# Tuning an antibody against a DUF1330 protein

The target is a DUF1330 domain-containing protein from Actinomycetes. The binder, an antibody Fv, sits against a helical stretch and the loop that follows it.

Target sequence: MAKGYWVSVYPAISGPERLTAYDKLAGAAVQAGGGRVLSVGGRVVAHEAGITQRVVLIEFDSFEQAVAAYESEAYQKALVALPDSFERDFRIVEGVERDFRIIGGVY

Starting heavy and light chains: VH: EVQLVESGGGLVQPDGSLRLSCAVSGYKVKHIASLNWIRQTPGKGLEWVASVDSNGKKTYNPSVKGRITISRDGSKNTFYLQMNSLRAEDTAVYYCAKGSVLLLGLDFGVWGQGTLVTVSS VL: DIQLTQSPSSLSASVGDRVTITCRASKSISKDGKNYLNWYQQKPGRAPKLLIYAASNLQSGVPSRFSGSGSGTHFTLTISSLQPEDFATYYCQQGLETPYTFGQGTKVEIK

Predicted starting complex, target first:
């Protein structure tokens, strides 16, 4: 079954400490929703239109589980703590089917 | 827990205007996957009227297109239905509802208690 | 537009009865193995309440005596053992494409 992913890119903003309450609540909500954190606050190299701001990557066992985790009561409560000035580029994406072949033809 | 409360219903003359409000508690309107208005009449039953998603995309039932507008106000944690050029057939109980896009389809998981709009003829 | 037709329009039943309500769509509302059909219960003076989403998934807090099945254009809601609180009107709704539409309702009355 293809995995589901949260991909979240934060804006260029001051005051990262303003995320502390959100981060605590969101971490608990992601774990409850079955998410596995792949990256949070790691180094970023940006090219072209990319920016060097915070990126969060979270893996779920399916696309449907990733969607359900976002809509969950726990995550929606965490979002109340996210300041409105932190308008993220937040995407939920379906991964490829797990196999040993290279994904061909479309990049 | 999420709660939705409608207000703004009442008696209105034909060709008049009315704005319905749905106050949301527990969640932020900007993050809810789907915010909806559904109306109910004895003759037509339940009828979906309009939706707005968390990206701000608005969709309307063709039966009300051009007369009705859905909008959100994040500062008041409220979304609205602006109704213009009202007709007798717009008389209904209007519900606001939170929708989910689980399995890529729209369902209506949480409803307000409804507000009556009466268009006198 | 996708029209939904429910059968029967009304029925009378006794507590403990097994009740089956059908919903027929004017075109398939199944896509990629997913069924875009939801079921609601409504009591007089109250808002509808979601019972079943995506044809067969029980909404949280809904008793297990409710179940849904079907695919394509034909769907069923089943109440395995009718209880006094189950006398209500039931609606199906398609969530596949706009305008989203509801069935005309099935009224379940006490016999």
């Amino acid at each position: 079954m293809a995995k589901g992913y949260w991909v979240s890119v934060y804006p260029a903003i001051s005051g990262p400490e303003r995320l502390t309450a959100y981060d605590k609540l969101a971490g608990a909500a992601v774990q409850a929703g079955g998410g596995r954190v792949l990256s949070v606050g790691g180094r970023v190299v940006a090219h072209e239109a990319g920016i060097t701001q915070r990126v969060v990557l979270i893996e779920f066992d399916s696309f449907e589980q990733a969607v359900a985790a976002y809509e969950s009561e726990a995550y929606q409560k965490a979002l109340v703590a996210l300041p409105d000035s932190f308008e993220r580029d937040f995407r939920i994406v379906e991964g490829v089917e797990r196999d040993f072949r290279i994904i061909g033809g479309v990049y | 827990e999420v709660q939705l409360v409608e207000s703004g219903g009442g008696l209105v003359q034909p060709d008049g205007s009315l704005r319905l409000s749905c106050a949301v508690s527990g969640y932020k309107v900007k993050h809810i996957a789907s915010l909806n208005w559904i109306r109910q009449t004895p003759g037509k039953g339940l009828e979906w009227v309009a939706s707005v998603d968390s990206n701000g995309k608005k969709t309307y039932n063709p039966s009300v297109k051009g007369r009705i507008t859905i909008s959100r106000d994040g500062s008041k944690n409220t979304f609205y239905l602006q109704m213009n050029s009202l007709r007798a057939e717009d008389t209904a109980v209007y519900y606001c509802a939170k929708g989910s896009v689980l399995l890529l389809g729209l369902d209506f998981g949480v409803w307000g208690q409804g507000t009556l709009v009466t268009v006198s003829s | 537009d996708i029209q939904l037709t429910q059968s029967p329009s009304s029925l009378s039943a006794s507590v403990g009865d097994r009740v089956t309500i059908t919903c027929r769509a004017s075109k398939s509302i199944s896509k990629d193995g997913k069924n875009y059909l939801n079921w609601y219960q409504q009591k007089p003076g109250r808002a509808p309440k979601l019972l079943i989403y995506a044809a067969s998934n029980l909404q949280s807090g809904v008793p297990s005596r409710f179940s849904g099945s079907g695919s394509g254009t034909h769907f069923t809601l089943t109440i395995s053992s009718l209880q006094p609180e189950d006398f209500a009107t039931y609606y199906c709704q398609q969530g596949l494409e706009t305008p989203y539409t509801f069935g005309q309702g099935t009224k379940v009355e006490i016999k």

Binder residues are labelled heavy or light and numbered sequentially along each chain. Each design builds on the best so far, called the template. All structures and binding effects are computed, not measured, and could be mistaken.

## 1. Heavy position 30

Heavy Lys30 grazes the target's Asp84. Does changing lysine 30 to histidine raise predicted binding?

Result: No, it lowers it, and the template stands. No reliable pose emerges. Mostly neutral histidine may give up a loose attraction to the acidic loop.

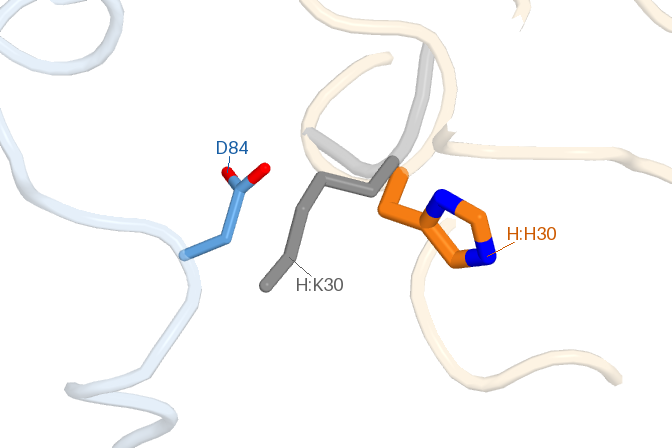
Heavy lysine 30 to histidine near Asp84, with the old side chain gray, the new one orange and target residues blue. Throughout, dashed lines are the polar contacts of just the one model drawn; some don't hold up in repeat predictions, and the text doesn't count them.

## 2. Heavy position 102

Heavy Leu102 rests on the target's Val67 and Ala68. Would I regret ordering leucine 102 to alanine?

Result: No, predicted binding improves, and this becomes the template. Ala102 keeps Ala68 and adds a backbone hydrogen bond to Glu71. Heavy Leu104 and light Lys34 now pack against target Glu64, while heavy Lys28 leaves Leu79. The smaller side chain probably lets the loop settle closer.

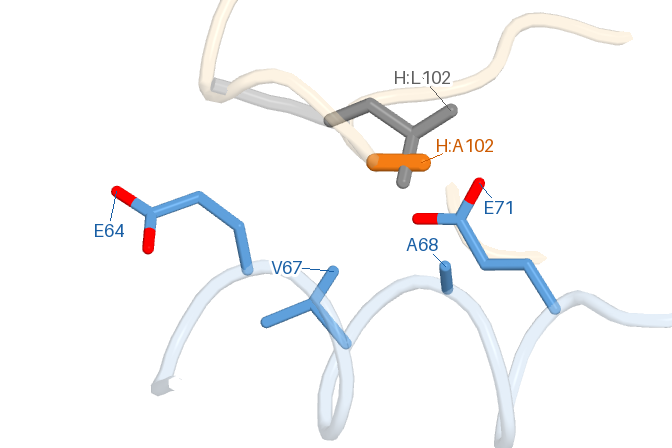
Heavy leucine 102 to alanine, with target Glu64, Val67, Ala68 and Glu71.

## 3. Light position 34

Light Lys34 lies against the target's Glu64 in a salt bridge. Does lysine 34 to tyrosine make a stronger or weaker binder?

Result: Much weaker, by prediction, so we keep lysine. The variant has no dependable pose, plausibly because an uncharged ring cannot replace the ion pair.

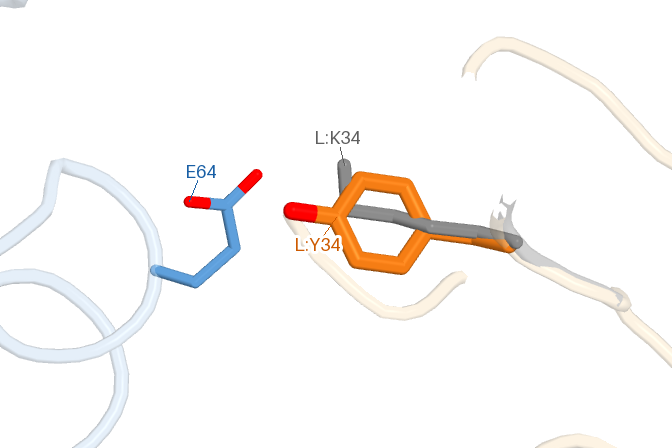
Light lysine 34 to tyrosine, overlaid on the template's pose beside target Glu64.

## 4. Heavy positions 31, 101 and 103

Heavy His31 packs against target Leu79 and hydrogen-bonds through its backbone to Gln76. Heavy Val101 makes a backbone bond to Glu71, and heavy Leu103 has no consistent contact. Is binding better or worse with histidine 31 to tyrosine, valine 101 to isoleucine and leucine 103 to tyrosine?

Result: Better in the model, and all three join the template. The contacts at these positions are unchanged, so they neither explain the gain nor single out one substitution.

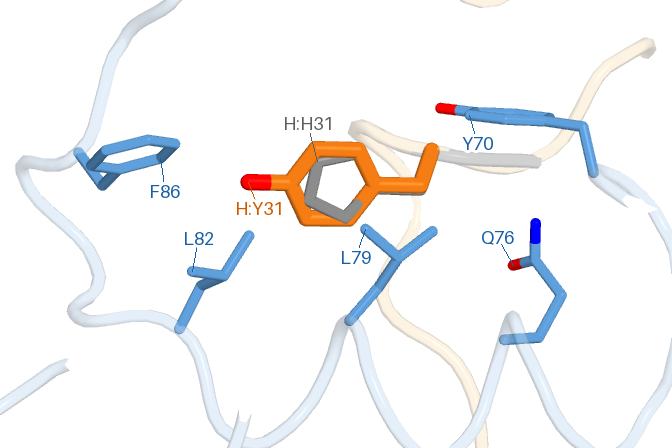
Heavy histidine 31 to tyrosine, among target Tyr70, Gln76, Leu79, Leu82 and Phe86.

## 5. Heavy position 109

Heavy Gly109 makes no lasting contact with the target. What would you expect from glycine 109 to aspartate?

Result: Expect weaker binding, so glycine stays. Aspartate makes no lasting contact either. Lost flexibility, or added negative charge facing an acidic site, might be responsible.

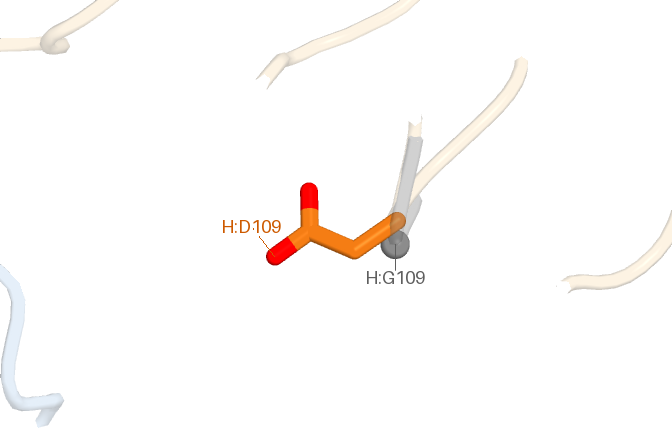
Heavy glycine 109 to aspartate, with no target residue near enough to draw.

## 6. Heavy position 27

Heavy Tyr27 leans on the target's Gln76. Does tyrosine 27 to isoleucine raise binding?

Result: No, predicted binding falls sharply, and the template is unchanged. The pose becomes uncertain. A short, branched side chain probably cannot cover the helix surface as a flat ring does.

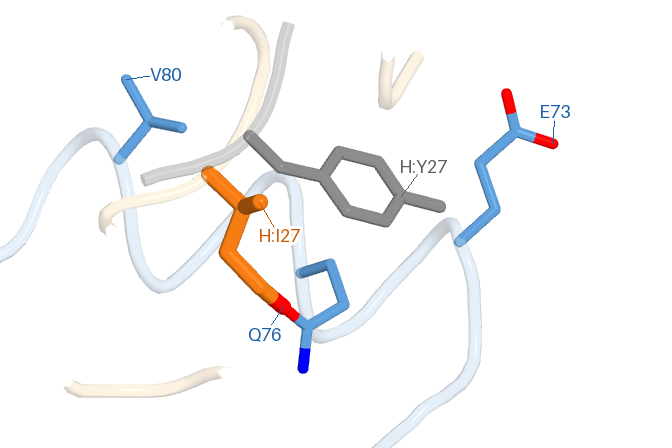
Heavy tyrosine 27 to isoleucine, with target Glu73, Gln76 and Val80.

## 7. Heavy position 27

Heavy Tyr27 still rests on target Gln76. Would I regret ordering tyrosine 27 to tryptophan?

Result: Not really; predicted binding is about the same, and tyrosine remains. Trp27 packs against Gln76 and Glu73 and hydrogen-bonds to the latter. Either aromatic ring seems to serve, with no clear reward for the extra contacts.

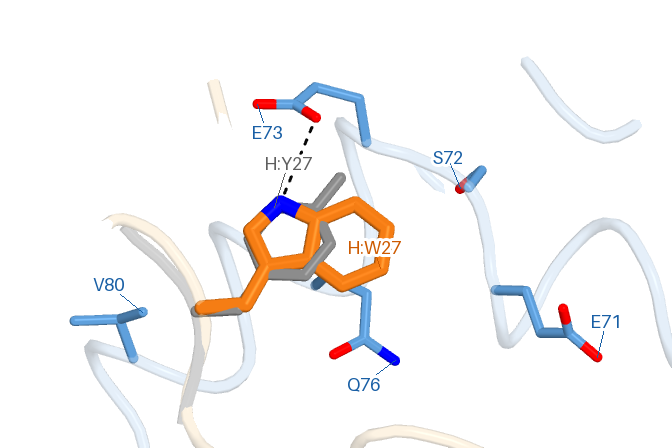
Heavy tyrosine 27 to tryptophan, near target Glu73, Gln76 and Val80.

## 8. Heavy position 101

The backbone of heavy Ile101 hydrogen-bonds to target Glu71. Would isoleucine 101 to glutamine give a stronger or weaker binder?

Result: Far weaker in the model, so isoleucine is kept. Gln101 only brushes Glu71. Heavy Ala102 loses its hold on Ala68 and Glu71, and light Lys34 loses its salt bridge. A branched, hydrophobic residue here may position the whole loop.

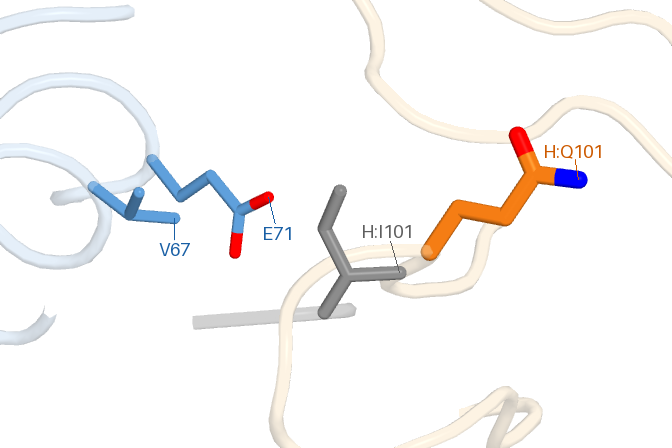
Heavy isoleucine 101 to glutamine, with target Val67 and Glu71.

## 9. Heavy positions 27, 28 and 33

Heavy Tyr27 touches target Gln76, and heavy Ala33 touches Glu71. Heavy Lys28 packs against Val80, hydrogen-bonds to the backbone of Val80 and Leu82, and pairs with Asp84. Is binding better or worse with tyrosine 27 to arginine, lysine 28 to asparagine and alanine 33 to glycine?

Result: Predicted binding is much worse, and none is adopted. No trustworthy pose is found. Asparagine lacks lysine's reach and charge, but the ring and a methyl group go too, so blame cannot be apportioned.

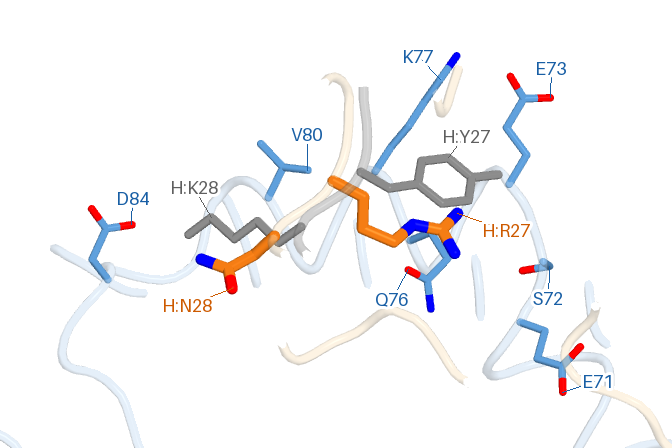
Heavy lysine 28 to asparagine and tyrosine 27 to arginine, overlaid on the template's pose near target Glu73, Gln76, Val80 and Asp84.

## 10. Heavy positions 27 and 103, light position 34

Heavy Tyr27 meets target Gln76, heavy Tyr103 has no steady partner, and light Lys34 pairs with Glu64. What would you expect from heavy tyrosine 27 to glutamine, heavy tyrosine 103 to valine and light lysine 34 to asparagine?

Result: Expect much weaker binding; the template holds. The variant cannot be placed reliably. Losing both the ring at 27 and the charge at 34 echoes designs 6 and 3, though no effect is isolated here.

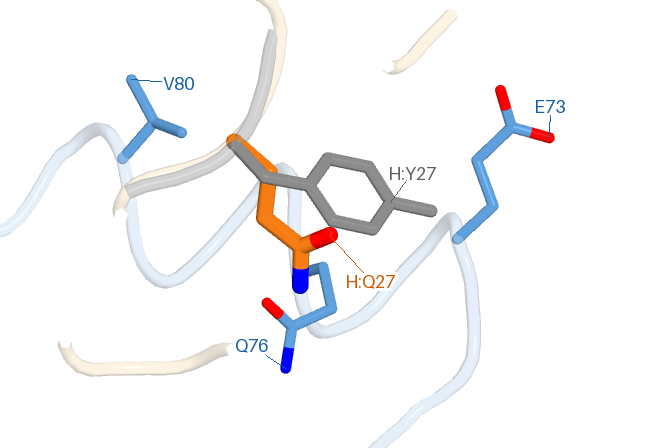
Heavy tyrosine 27 to glutamine, overlaid on the template's pose with target Glu73, Gln76 and Val80.

## 11. Heavy position 105

Heavy Gly105 has no persistent target contact. Does glycine 105 to lysine raise binding?

Result: It does in the prediction, giving a new template. Lys105 has no persistent contact either, so the cause is unclear. It may reshape the loop or attract the acidic site from a distance.

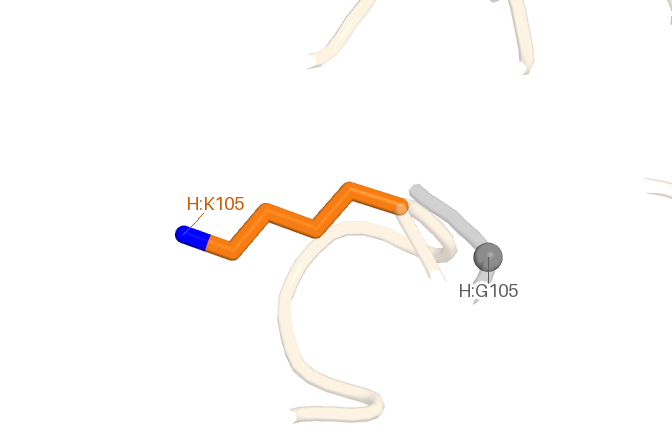
Heavy glycine 105 to lysine, with no target residue within drawing range.

## 12. Heavy position 31

Heavy Tyr31 packs against target Leu79 and makes a backbone bond to Gln76. Would I regret ordering tyrosine 31 to methionine?

Result: Probably; predicted binding gets much worse, so tyrosine stays. Met31 keeps both contacts and adds a backbone bond to Tyr70. However, heavy Lys28 shifts a hydrogen bond from Val80 to Leu79, where it also packs, and heavy Ala102 loses Val67. A rigid ring may seat the binder better than a flexible chain.

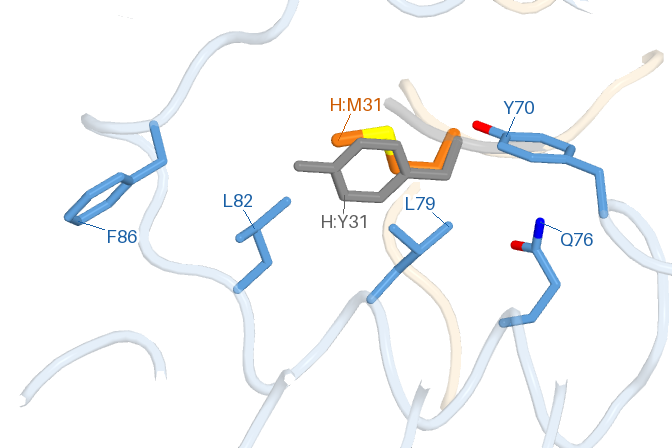
Heavy tyrosine 31 to methionine, among target Tyr70, Gln76, Leu79, Leu82 and Phe86.

## 13. Heavy position 102

Heavy Ala102 now touches target Val67 and Ala68, with its backbone bonded to Glu71. Does alanine 102 to phenylalanine make a stronger or weaker binder?

Result: Weaker, as modelled, and alanine is retained. Phe102 keeps only Ala68. Like leucine, it lacks the Glu71 bond, suggesting that bulk holds the backbone away from the helix.

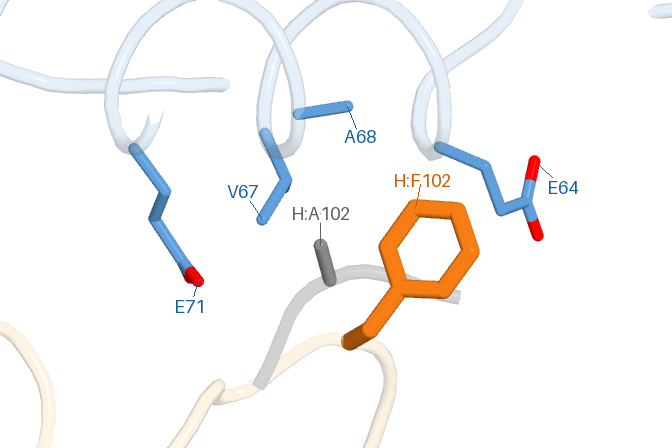
Heavy alanine 102 to phenylalanine, with target Glu64, Val67, Ala68 and Glu71.

## 14. Heavy positions 31 and 103, light position 34

Heavy Tyr31 contacts target Gln76 and Leu79. In this template, heavy Tyr103 packs against Glu64 and Ala68, while light Lys34 only skims Glu64. Is binding better or worse with heavy tyrosine 31 to phenylalanine, heavy tyrosine 103 to glutamate and light lysine 34 to arginine?

Result: Worse by prediction, so the template stands. Phe31 keeps its contacts, and Arg34 packs against Glu64 in a salt bridge. Glu103 loses its partners, and heavy Ala102 slips off Val67. Repulsion between Glu103 and Glu64 is a plausible cause, but is not tested alone.

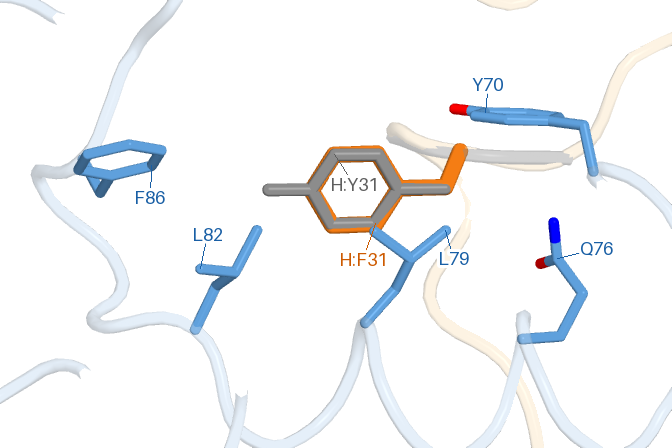
Heavy tyrosine 31 to phenylalanine, with target Tyr70, Gln76, Leu79, Leu82 and Phe86.

## 15. Heavy positions 30, 102 and 103

Heavy Lys30 grazes target Asp84 and Glu87. Heavy Ala102 contacts Val67, Ala68 and Glu71, and heavy Tyr103 lies on Glu64 and Ala68. What would you expect from lysine 30 to isoleucine, alanine 102 to lysine and tyrosine 103 to phenylalanine?

Result: Expect far weaker binding; none is carried forward. No credible pose results. Crowding at 102 and lost charge at 30 both fit earlier designs, but cannot be separated here.

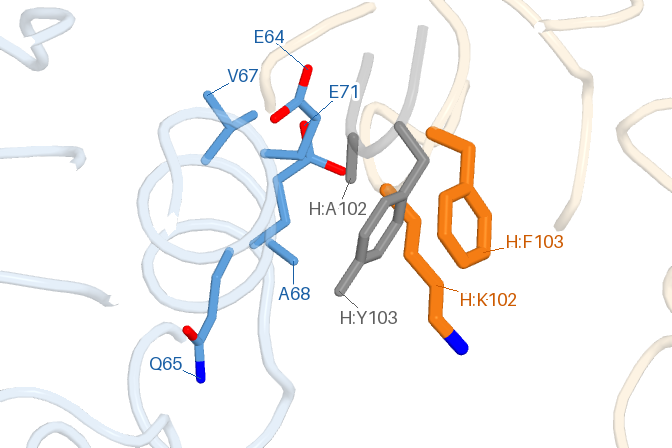
Heavy alanine 102 to lysine and tyrosine 103 to phenylalanine, overlaid on the template's pose near target Glu64, Val67, Ala68 and Glu71.

## What this target wants

Design 11 is the best overall, with a confidently modelled interface and far better predicted binding than the start. It carries heavy Tyr31, Ile101, Ala102, Tyr103 and Lys105.

Final sequences: VH: EVQLVESGGGLVQPDGSLRLSCAVSGYKVKYIASLNWIRQTPGKGLEWVASVDSNGKKTYNPSVKGRITISRDGSKNTFYLQMNSLRAEDTAVYYCAKGSIAYLKLDFGVWGQGTLVTVSS VL: DIQLTQSPSSLSASVGDRVTITCRASKSISKDGKNYLNWYQQKPGRAPKLLIYAASNLQSGVPSRFSGSGSGTHFTLTISSLQPEDFATYYCQQGLETPYTFGQGTKVEIK

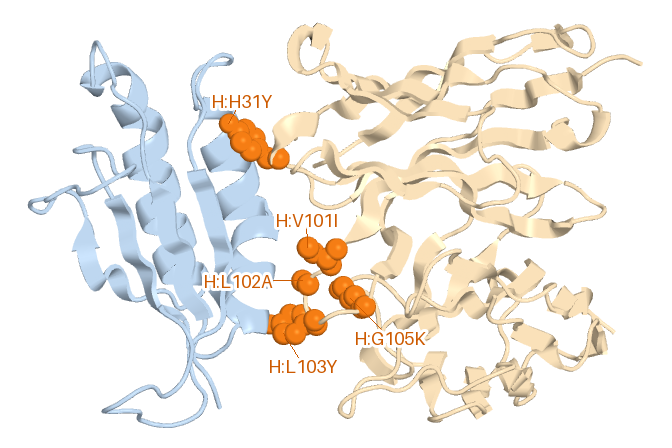
The final complex, with the target pale blue, the binder pale orange and substituted side chains as orange spheres.

In the first heavy-chain binding loop, the predictions favor an aromatic residue at 27 against target Glu73 and Gln76, and tyrosine at 31 against Leu79. Heavy Lys28 ties down Val80, Leu82 and Asp84, although it is never varied alone.

Around target Val67, Ala68 and Glu71, they favor a branched hydrophobic residue at heavy 101 and a small one at 102, both bonding to Glu71 through their backbones. Heavy Ala33 and Ser100 also contact Glu71, and heavy Tyr103 covers Glu64 and Ala68.

Around this acidic site, they favor lysine at heavy 30, heavy 105 and light 34, even where direct contact is faint or absent. They disfavor bulk at heavy 102, glutamine at 101, losing the rings at 27 or 31 and, more tentatively, adding acidic residues to the third heavy-chain binding loop.